Side-chain swaps in a minibinder for septicolysin

A methionine on a loop of the bacterial protein septicolysin lay within reach of every helix of a 74-residue minibinder. Beside it, the target's own helices presented a hydrophobic strip bordered by charged residues. All structures here were modeled, and the effects on binding are estimates that have not been tested experimentally.

Target sequence: MKLAEALSLRADLQKRVAQLKGRLKDCSKVQEGDSPAEDVNELYKELDELLAQLESLIYRINATNIRTFLEEESLTQLIARKDVLTMRVSLMRELLEHVTEQDHRYSRQEIKMVRMIDVPELRMQLDLRSRDLRELDLAIQKLNWSVDLI

Starting binder: SDEALFEFMLDKMQEIVDAIGDPELQALLDKMKAQFEQFKKGEGDPKAASLKMLDAFFDQIGKSADPDFFKRFQ

Predicted structure:
């Protein structure tokens, strides 16, 4: 299967585990003397099977990521770079939002400190870094569809 | 104010450093805090320096972050 299909399957398995937990919780609410709608032992067996599949799939995805390269960078390195770039873009957005929400209470030192951050430059860098993030994400998605799960 | 904005930036960077737990990142953040104190005294060009410090911070994250920290994001 393609790596992208494996990522989708991992998400489906995680969803099925969450649904199964809810079914187990419902079985625990049965009043004394009543029979549960489902056999608890069968639910635990299904859970164990899903968790074994999920463990195997997580390992295979990670093994594929470290062995897949775009030029000189592994897919693991690209994902790390994407995550750091996401943090950078997020912080730059928070700074710009904070500039528009500044407290109107004044200090005489504030005028001298107005020059601490170059806001026009921050806006330009945010636009540049946001474009870089979109391009990196697209490159990762293309790899996910072109590479087979190991 | 710009002082409040710069302090907001440093506080957010401290949260990231605490989450990662890398002593080299903490040392870099401490340098940035010390340089902020010099800017309060009117030394240097804070506009040019502030974004360079932010860039250096994120470049260091990319170099020093444990691969296990990032692997849960895919």
């Amino acid at each position: 299967m393609k790596l992208a299909e494996a990522l989708s399957l991992r998400a489906d398995l995680q969803k099925r585990v969450a649904q199964l937990k809810g079914r187990l919780k419902d079985c625990s609410k049965v009043q004394e003397g009543d029979s549960p709608a489902e056999d608890v032992n069968e639910l635990y067996k299904e859970l164990d099977e899903l968790l074994a599949q999920l463990e195997s799939l997580i390992y295979r995805i990670n093994a594929t990521n470290i062995r897949t390269f775009l030029e000189e960078e592994s897919l693991t390195q690209l994902i790390a770079r994407k995550d750091v770039l996401t943090m950078r873009v997020s912080l730059m957005r928070e700074l710009l939002e904070h500039v528009t929400e500044q407290d109107h209470r004044y200090s005489r030192q504030e005028i001298k400190m107005v020059r601490m951050i170059d806001v026009p430059e921050l806006r330009m860098q945010l636009d540049l870094r946001s474009r870089d993030l979109r391009e990196l994400d697209l490159a990762i998605q293309k790899l996910n569809w072109s590479v087979d799960l190991i | 104010s710009d002082e409040a904005l710069f302090e907001f930036m440093l506080d957010k960077m401290q949260e990231i450093v605490d989450a990662i737990g890398d002593p080299e990142l903490q040392a870099l953040l401490d340098k940035m805090k010390a340089q902020f104190e010099q800017f309060k005294k009117g030394e240097g060009d804070p506009k040019a320096a502030s974004l360079k410090m932010l860039d250096a911070f994120f470049d260091q994250i990319g170099k020093s972050a444990d691969p296990d920290f990032f692997k849960r994001f895919q």

The binder's first and third helices covered the strip, while its second helix reached only that methionine, target Met116. Every swap was made in the binder, and each variant was compared with the template, meaning the best design so far.

The first variant, p.Lys12Leu in helix 1, was predicted to destabilize the complex greatly. Lysine had rested against target Leu91 and formed a salt bridge with target Glu94. The variant could not be placed reliably, but leucine offers only hydrocarbon, so the missing charge was a likely cause.

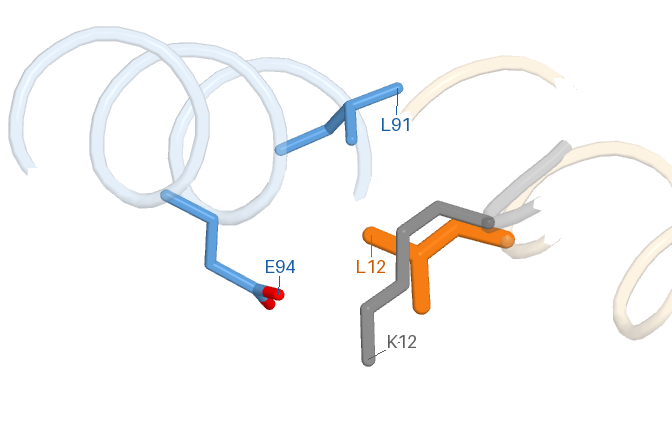
Binder p.Lys12Leu overlaid on the template's pose, with the old side chain gray, the new one orange, and target Leu91 and Glu94 blue. Each close-up shows one of several predicted models, with close polar atoms joined by dashes; the text follows the consensus of the predictions, so the two can differ.

Together, p.Lys40Gly and p.Asp55Trp were computed to be strongly unfavorable. Binder Lys40, in helix 2, had no stable partner, whereas Asp55, in helix 3, formed salt bridges with target Arg88 and Arg129. No dependable pose emerged. Tryptophan cannot supply that negative charge, although glycine may also have loosened its helix.

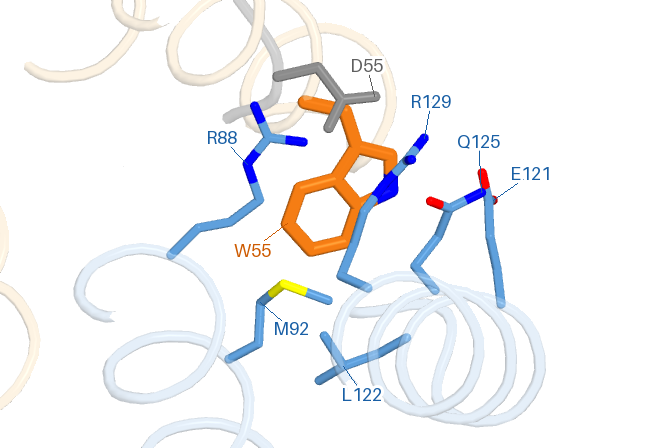
Binder p.Asp55Trp near target Arg88, Gln125 and Arg129.

A large destabilization was predicted for p.Phe58Val in helix 3. The ring had lain across target Val84, Met87, Arg88 and Leu91. Valine's placement was uncertain, but it was probably too short to cover so broad a patch.

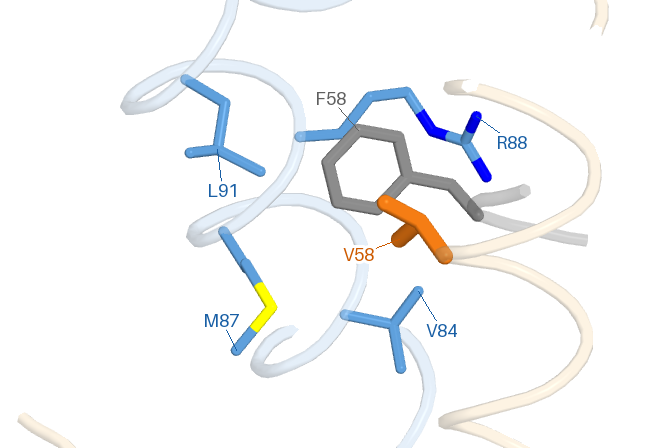
Binder p.Phe58Val with target Val84, Met87, Arg88 and Leu91.

In helix 1, pairing p.Asp2Ala with p.Phe8Tyr was computed to be unfavorable. The aspartate had touched target Met113 and Met116, and the phenylalanine target Glu94, Leu95 and His98. An added hydroxyl might have fitted poorly there, but the pose was unresolved and neither swap was tried alone.

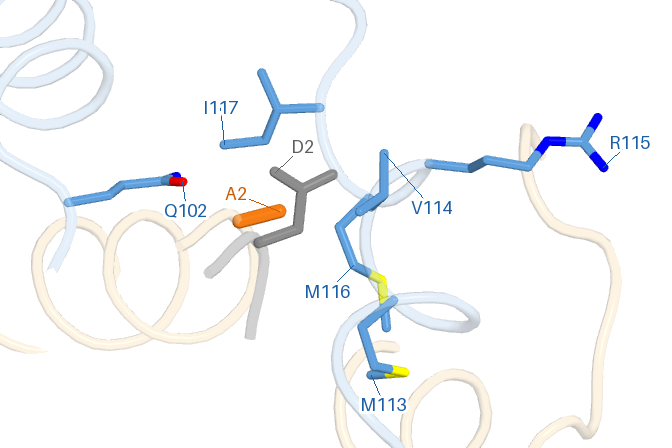
Binder p.Asp2Ala overlaid on the template's pose, near target Met113 and Met116.

The combination of p.Lys40Arg, p.Ile61Met and p.Phe69Tyr was predicted to destabilize the complex. The lysine had been off the interface, while in helix 3 the isoleucine met target Val84 and the phenylalanine target Met87. Extra length or polarity may have disturbed this nonpolar patch, though no trustworthy model showed how.

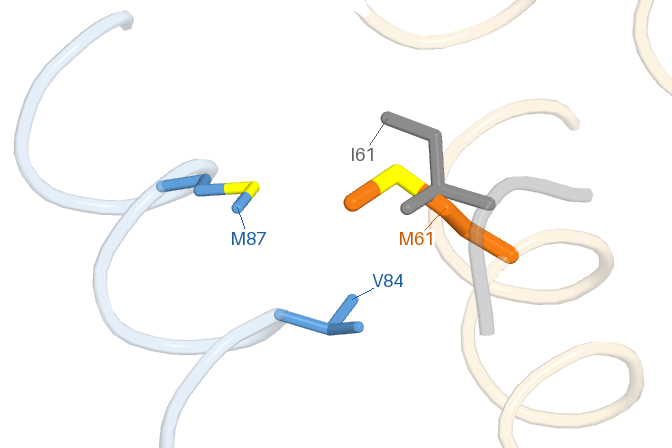
Binder p.Ile61Met beside target Val84 and Met87.

With p.Ser1Asn, p.Glu3Gly and p.Lys47Asp, predicted stability was essentially unchanged. Binder positions 1 and 3 traded glancing contacts with target Gln102 and Met113 for equally faint ones with target Glu110. In helix 3, the lysine had leaned on target Arg115 and Asp118, whereas aspartate only grazed target Met116. Those lysine contacts seemed dispensable in this combination, and the template was kept.

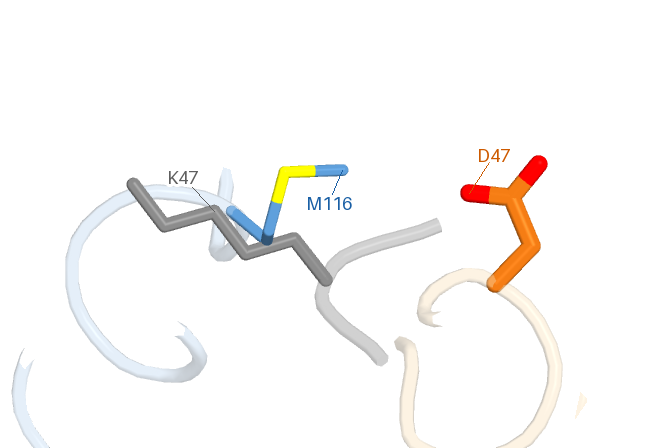
Binder p.Lys47Asp near target Met116, with the old binder overlaid on the new pose.

Next, p.Glu3Ile in helix 1 was computed to be unfavorable. Glutamate had only brushed target Met113, and the variant had no reliable pose, so the contacts did not explain the result.

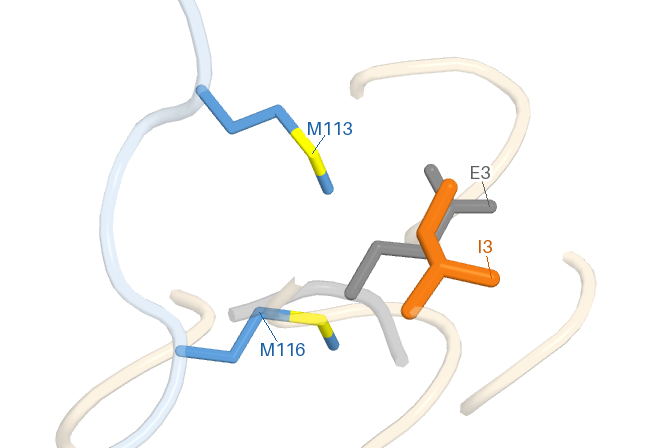
Binder p.Glu3Ile with target Met113 and Met116.

One position earlier, p.Asp2Trp was predicted to be neutral and was not carried forward. Tryptophan kept the contact with target Met116 but not Met113. Binder Phe6, Phe36 and Phe39 lost touch with target Met116, while binder Leu54 gained target Leu91 and Leu95, so gains and losses may have canceled.

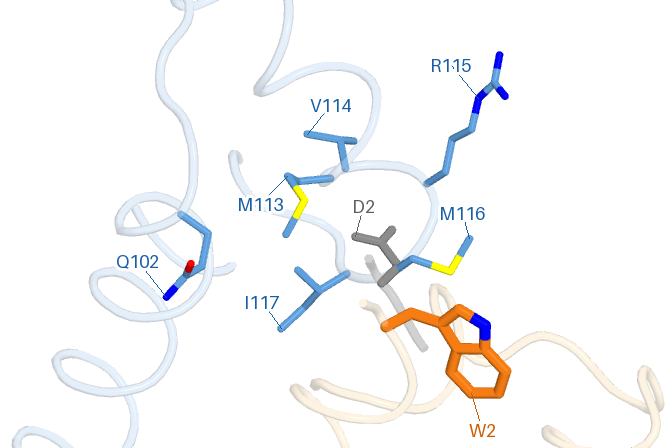
Binder p.Asp2Trp beside the target loop from Met113 to Ile117.

The swap p.Lys47Tyr was predicted to destabilize the complex. What replaced lysine's contacts with target Arg115 and Asp118 could not be established. Because aspartate had been tolerated here alongside other swaps, the ring's bulk was a likelier cause than the lost positive charge.

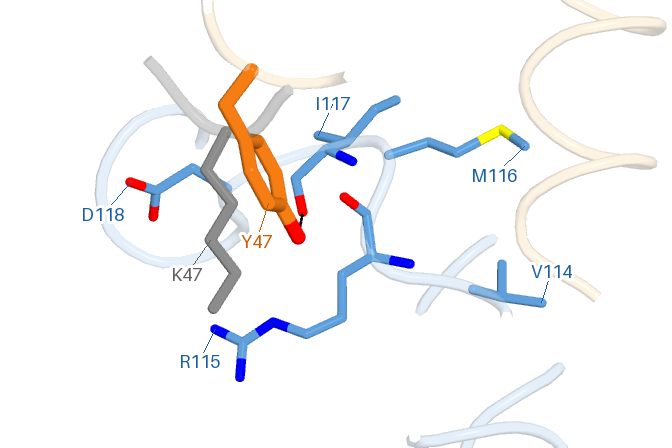
Binder p.Lys47Tyr near target Arg115, Met116 and Asp118.

A variant carrying p.Leu54Val, p.Asp55Trp and p.Gln74Val was computed to be highly unfavorable. The helix 3 leucine had contacted target Met92, and the terminal glutamine had skimmed target Arg10 and Ile79. The new pose was uncertain. Removing the aspartate that paired with target Arg88 and Arg129 was again a plausible cause, though not an isolated one.

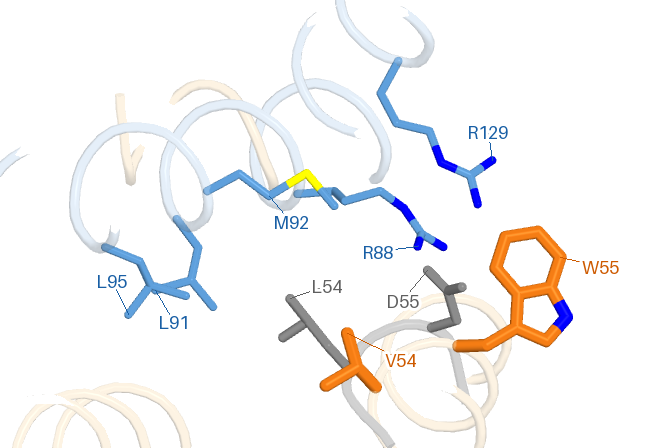
Binder p.Leu54Val and p.Asp55Trp overlaid on the template's pose, near target Arg88, Met92 and Arg129.

On its own, p.Leu54Ile was predicted to stabilize the complex, and this variant became the template. Isoleucine, which branches nearer the backbone, gave up leucine's contact with target Met92 and only lightly touched target Arg88 and Leu95. Binder Phe36 also eased off target Met116. These sparser contacts did not account for the gain.

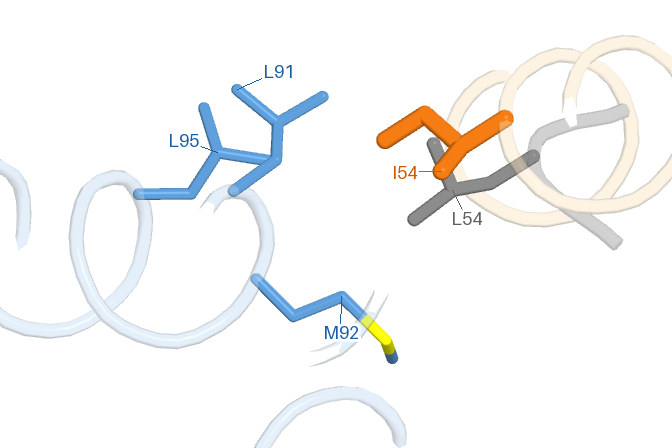
Binder p.Leu54Ile with target Leu91, Met92 and Leu95.

Adding p.Ile61Val and p.Pro67Leu, both in helix 3, was computed to be favorable, and both were kept. Valine still sat against target Val84, while leucine lost proline's contact with target Thr76. Elsewhere, binder Glu3, Leu5 and Phe8 gained contacts with target Met116, Ile117 and Leu95, respectively, and binder Ser50 lost its hydrogen bond to the target backbone. The binder may have settled differently, but neither swap could be credited alone.

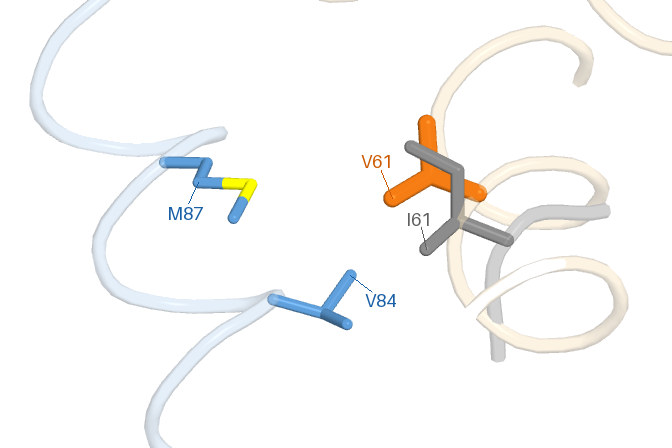
Binder p.Ile61Val beside target Val84 and Met87.

On this template, p.Phe8Ala, p.Phe36Leu and p.Leu51Ser were predicted to destabilize the complex severely. Binder Phe8 had covered target Glu94, Leu95 and His98, and binder Leu51, in helix 3, had met target Glu121 and Leu122. Binder Phe36 scarcely reached target Met116. Without a credible pose, the simplest inference was that alanine and serine removed too much nonpolar surface.

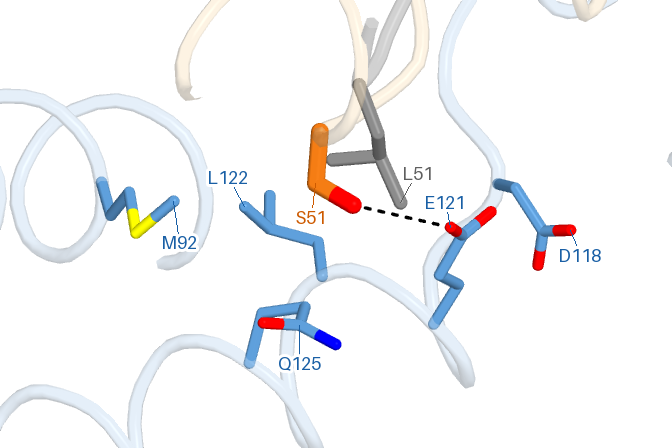
Binder p.Leu51Ser near target Glu121, Leu122 and Gln125.

A strongly unfavorable effect was computed for p.Asp55Pro, p.Leu67Phe and p.Arg72Leu together. Of the replaced residues, only the aspartate had steady partners, target Arg88 and Arg129. The new contacts were undetermined, but proline removes the charge and, lacking a backbone amide hydrogen, could also have distorted helix 3.

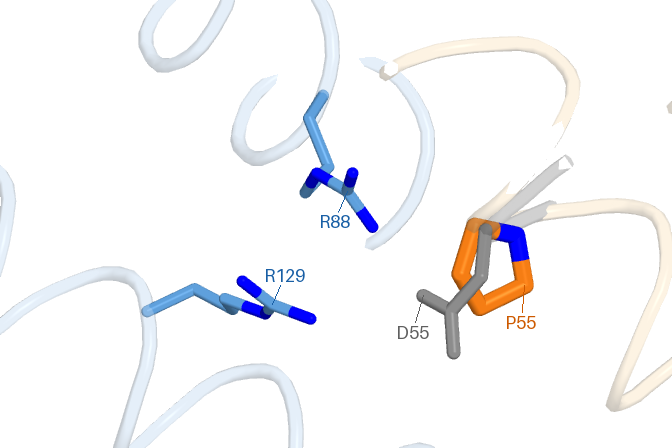
Binder p.Asp55Pro overlaid on the template's pose, with target Arg88 and Arg129.

Back in helix 1, p.Leu5Val made no appreciable difference to predicted stability, and the template stood. Like leucine, valine reached target His98, Val99 and Ile117, suggesting that this position did not need the longer side chain.

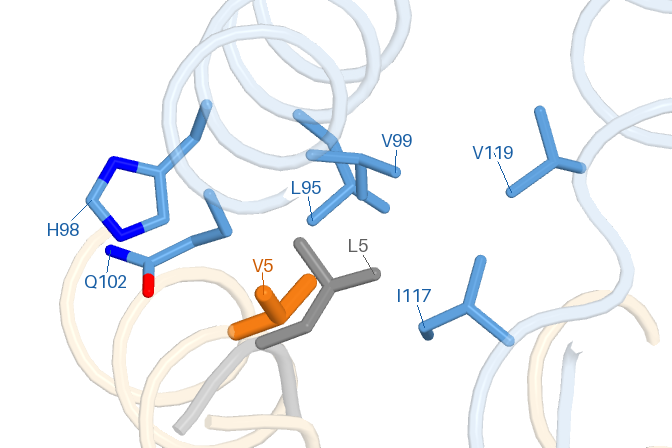
Binder p.Leu5Val with target His98, Val99 and Ile117.

The set p.Leu5Asp, p.Gln38Arg and p.Leu51Tyr was predicted to stabilize the complex and was adopted. Aspartate lost target Ile117 but stayed against target His98 and Val99, adding a hydrogen bond to the histidine. Where leucine had met target Glu121 and Leu122, tyrosine lay against target Met92, Glu121 and Gln125 and hydrogen-bonded to the glutamine. Binder position 38, in helix 2, remained off the interface. Binder Ser50 also gained a hydrogen bond to the backbone of target Asp118. These polar contacts plausibly helped, although the swaps' separate shares were unknown.

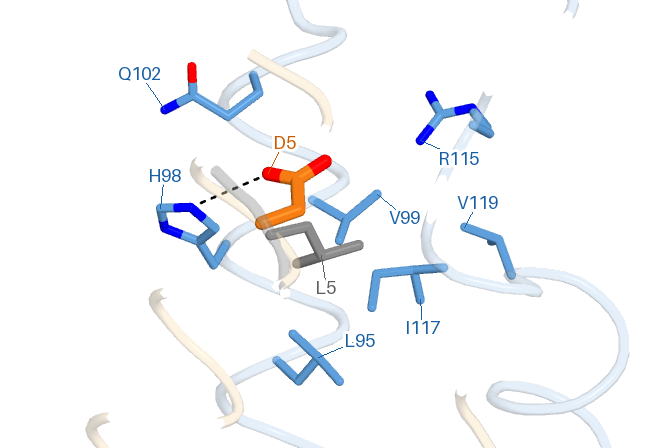
Binder p.Leu5Asp with target His98, Val99 and Ile117.

That variant was the best overall and was computed to be far more favorable than the start. It carried p.Leu5Asp, p.Gln38Arg, p.Leu51Tyr, p.Leu54Ile, p.Ile61Val and p.Pro67Leu.

Final binder: SDEADFEFMLDKMQEIVDAIGDPELQALLDKMKAQFERFKKGEGDPKAASYKMIDAFFDQVGKSADLDFFKRFQ

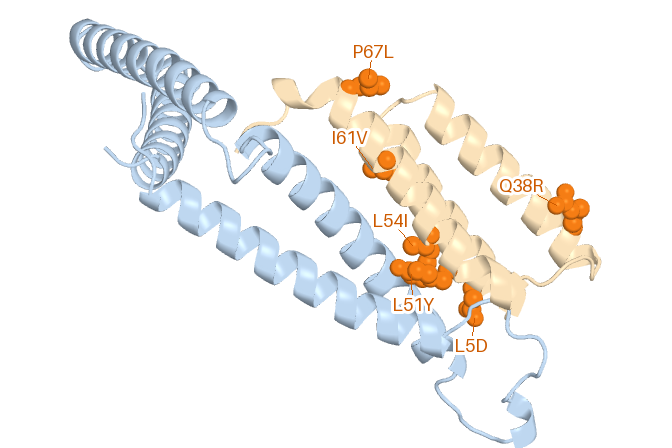
The whole final complex, with the target pale blue, the binder pale orange, and side chains that differ from the start as orange spheres.

For this target, the predictions favored a hydrophobic center flanked by matched charges. Single swaps supported a large ring at binder position 58 over target Met87, Arg88 and Leu91, isoleucine at binder position 54, and lysine at binder position 12 opposite target Glu94. Combined swaps and modeled contacts pointed, less firmly, to binder Asp55 facing target Arg88 and Arg129, binder Phe8 on target Leu95, and a compact binder Val61 on target Val84. They also suggested hydrogen-bonding side chains, binder Asp5 and Tyr51, for target His98 and Gln125.

The predictions disfavored removing the charge at binder positions 12 or 55, shrinking the ring at 58, and placing isoleucine at 3 or tyrosine at 47. Small side chains at binder positions 8 and 51 also fared badly in the combination tried.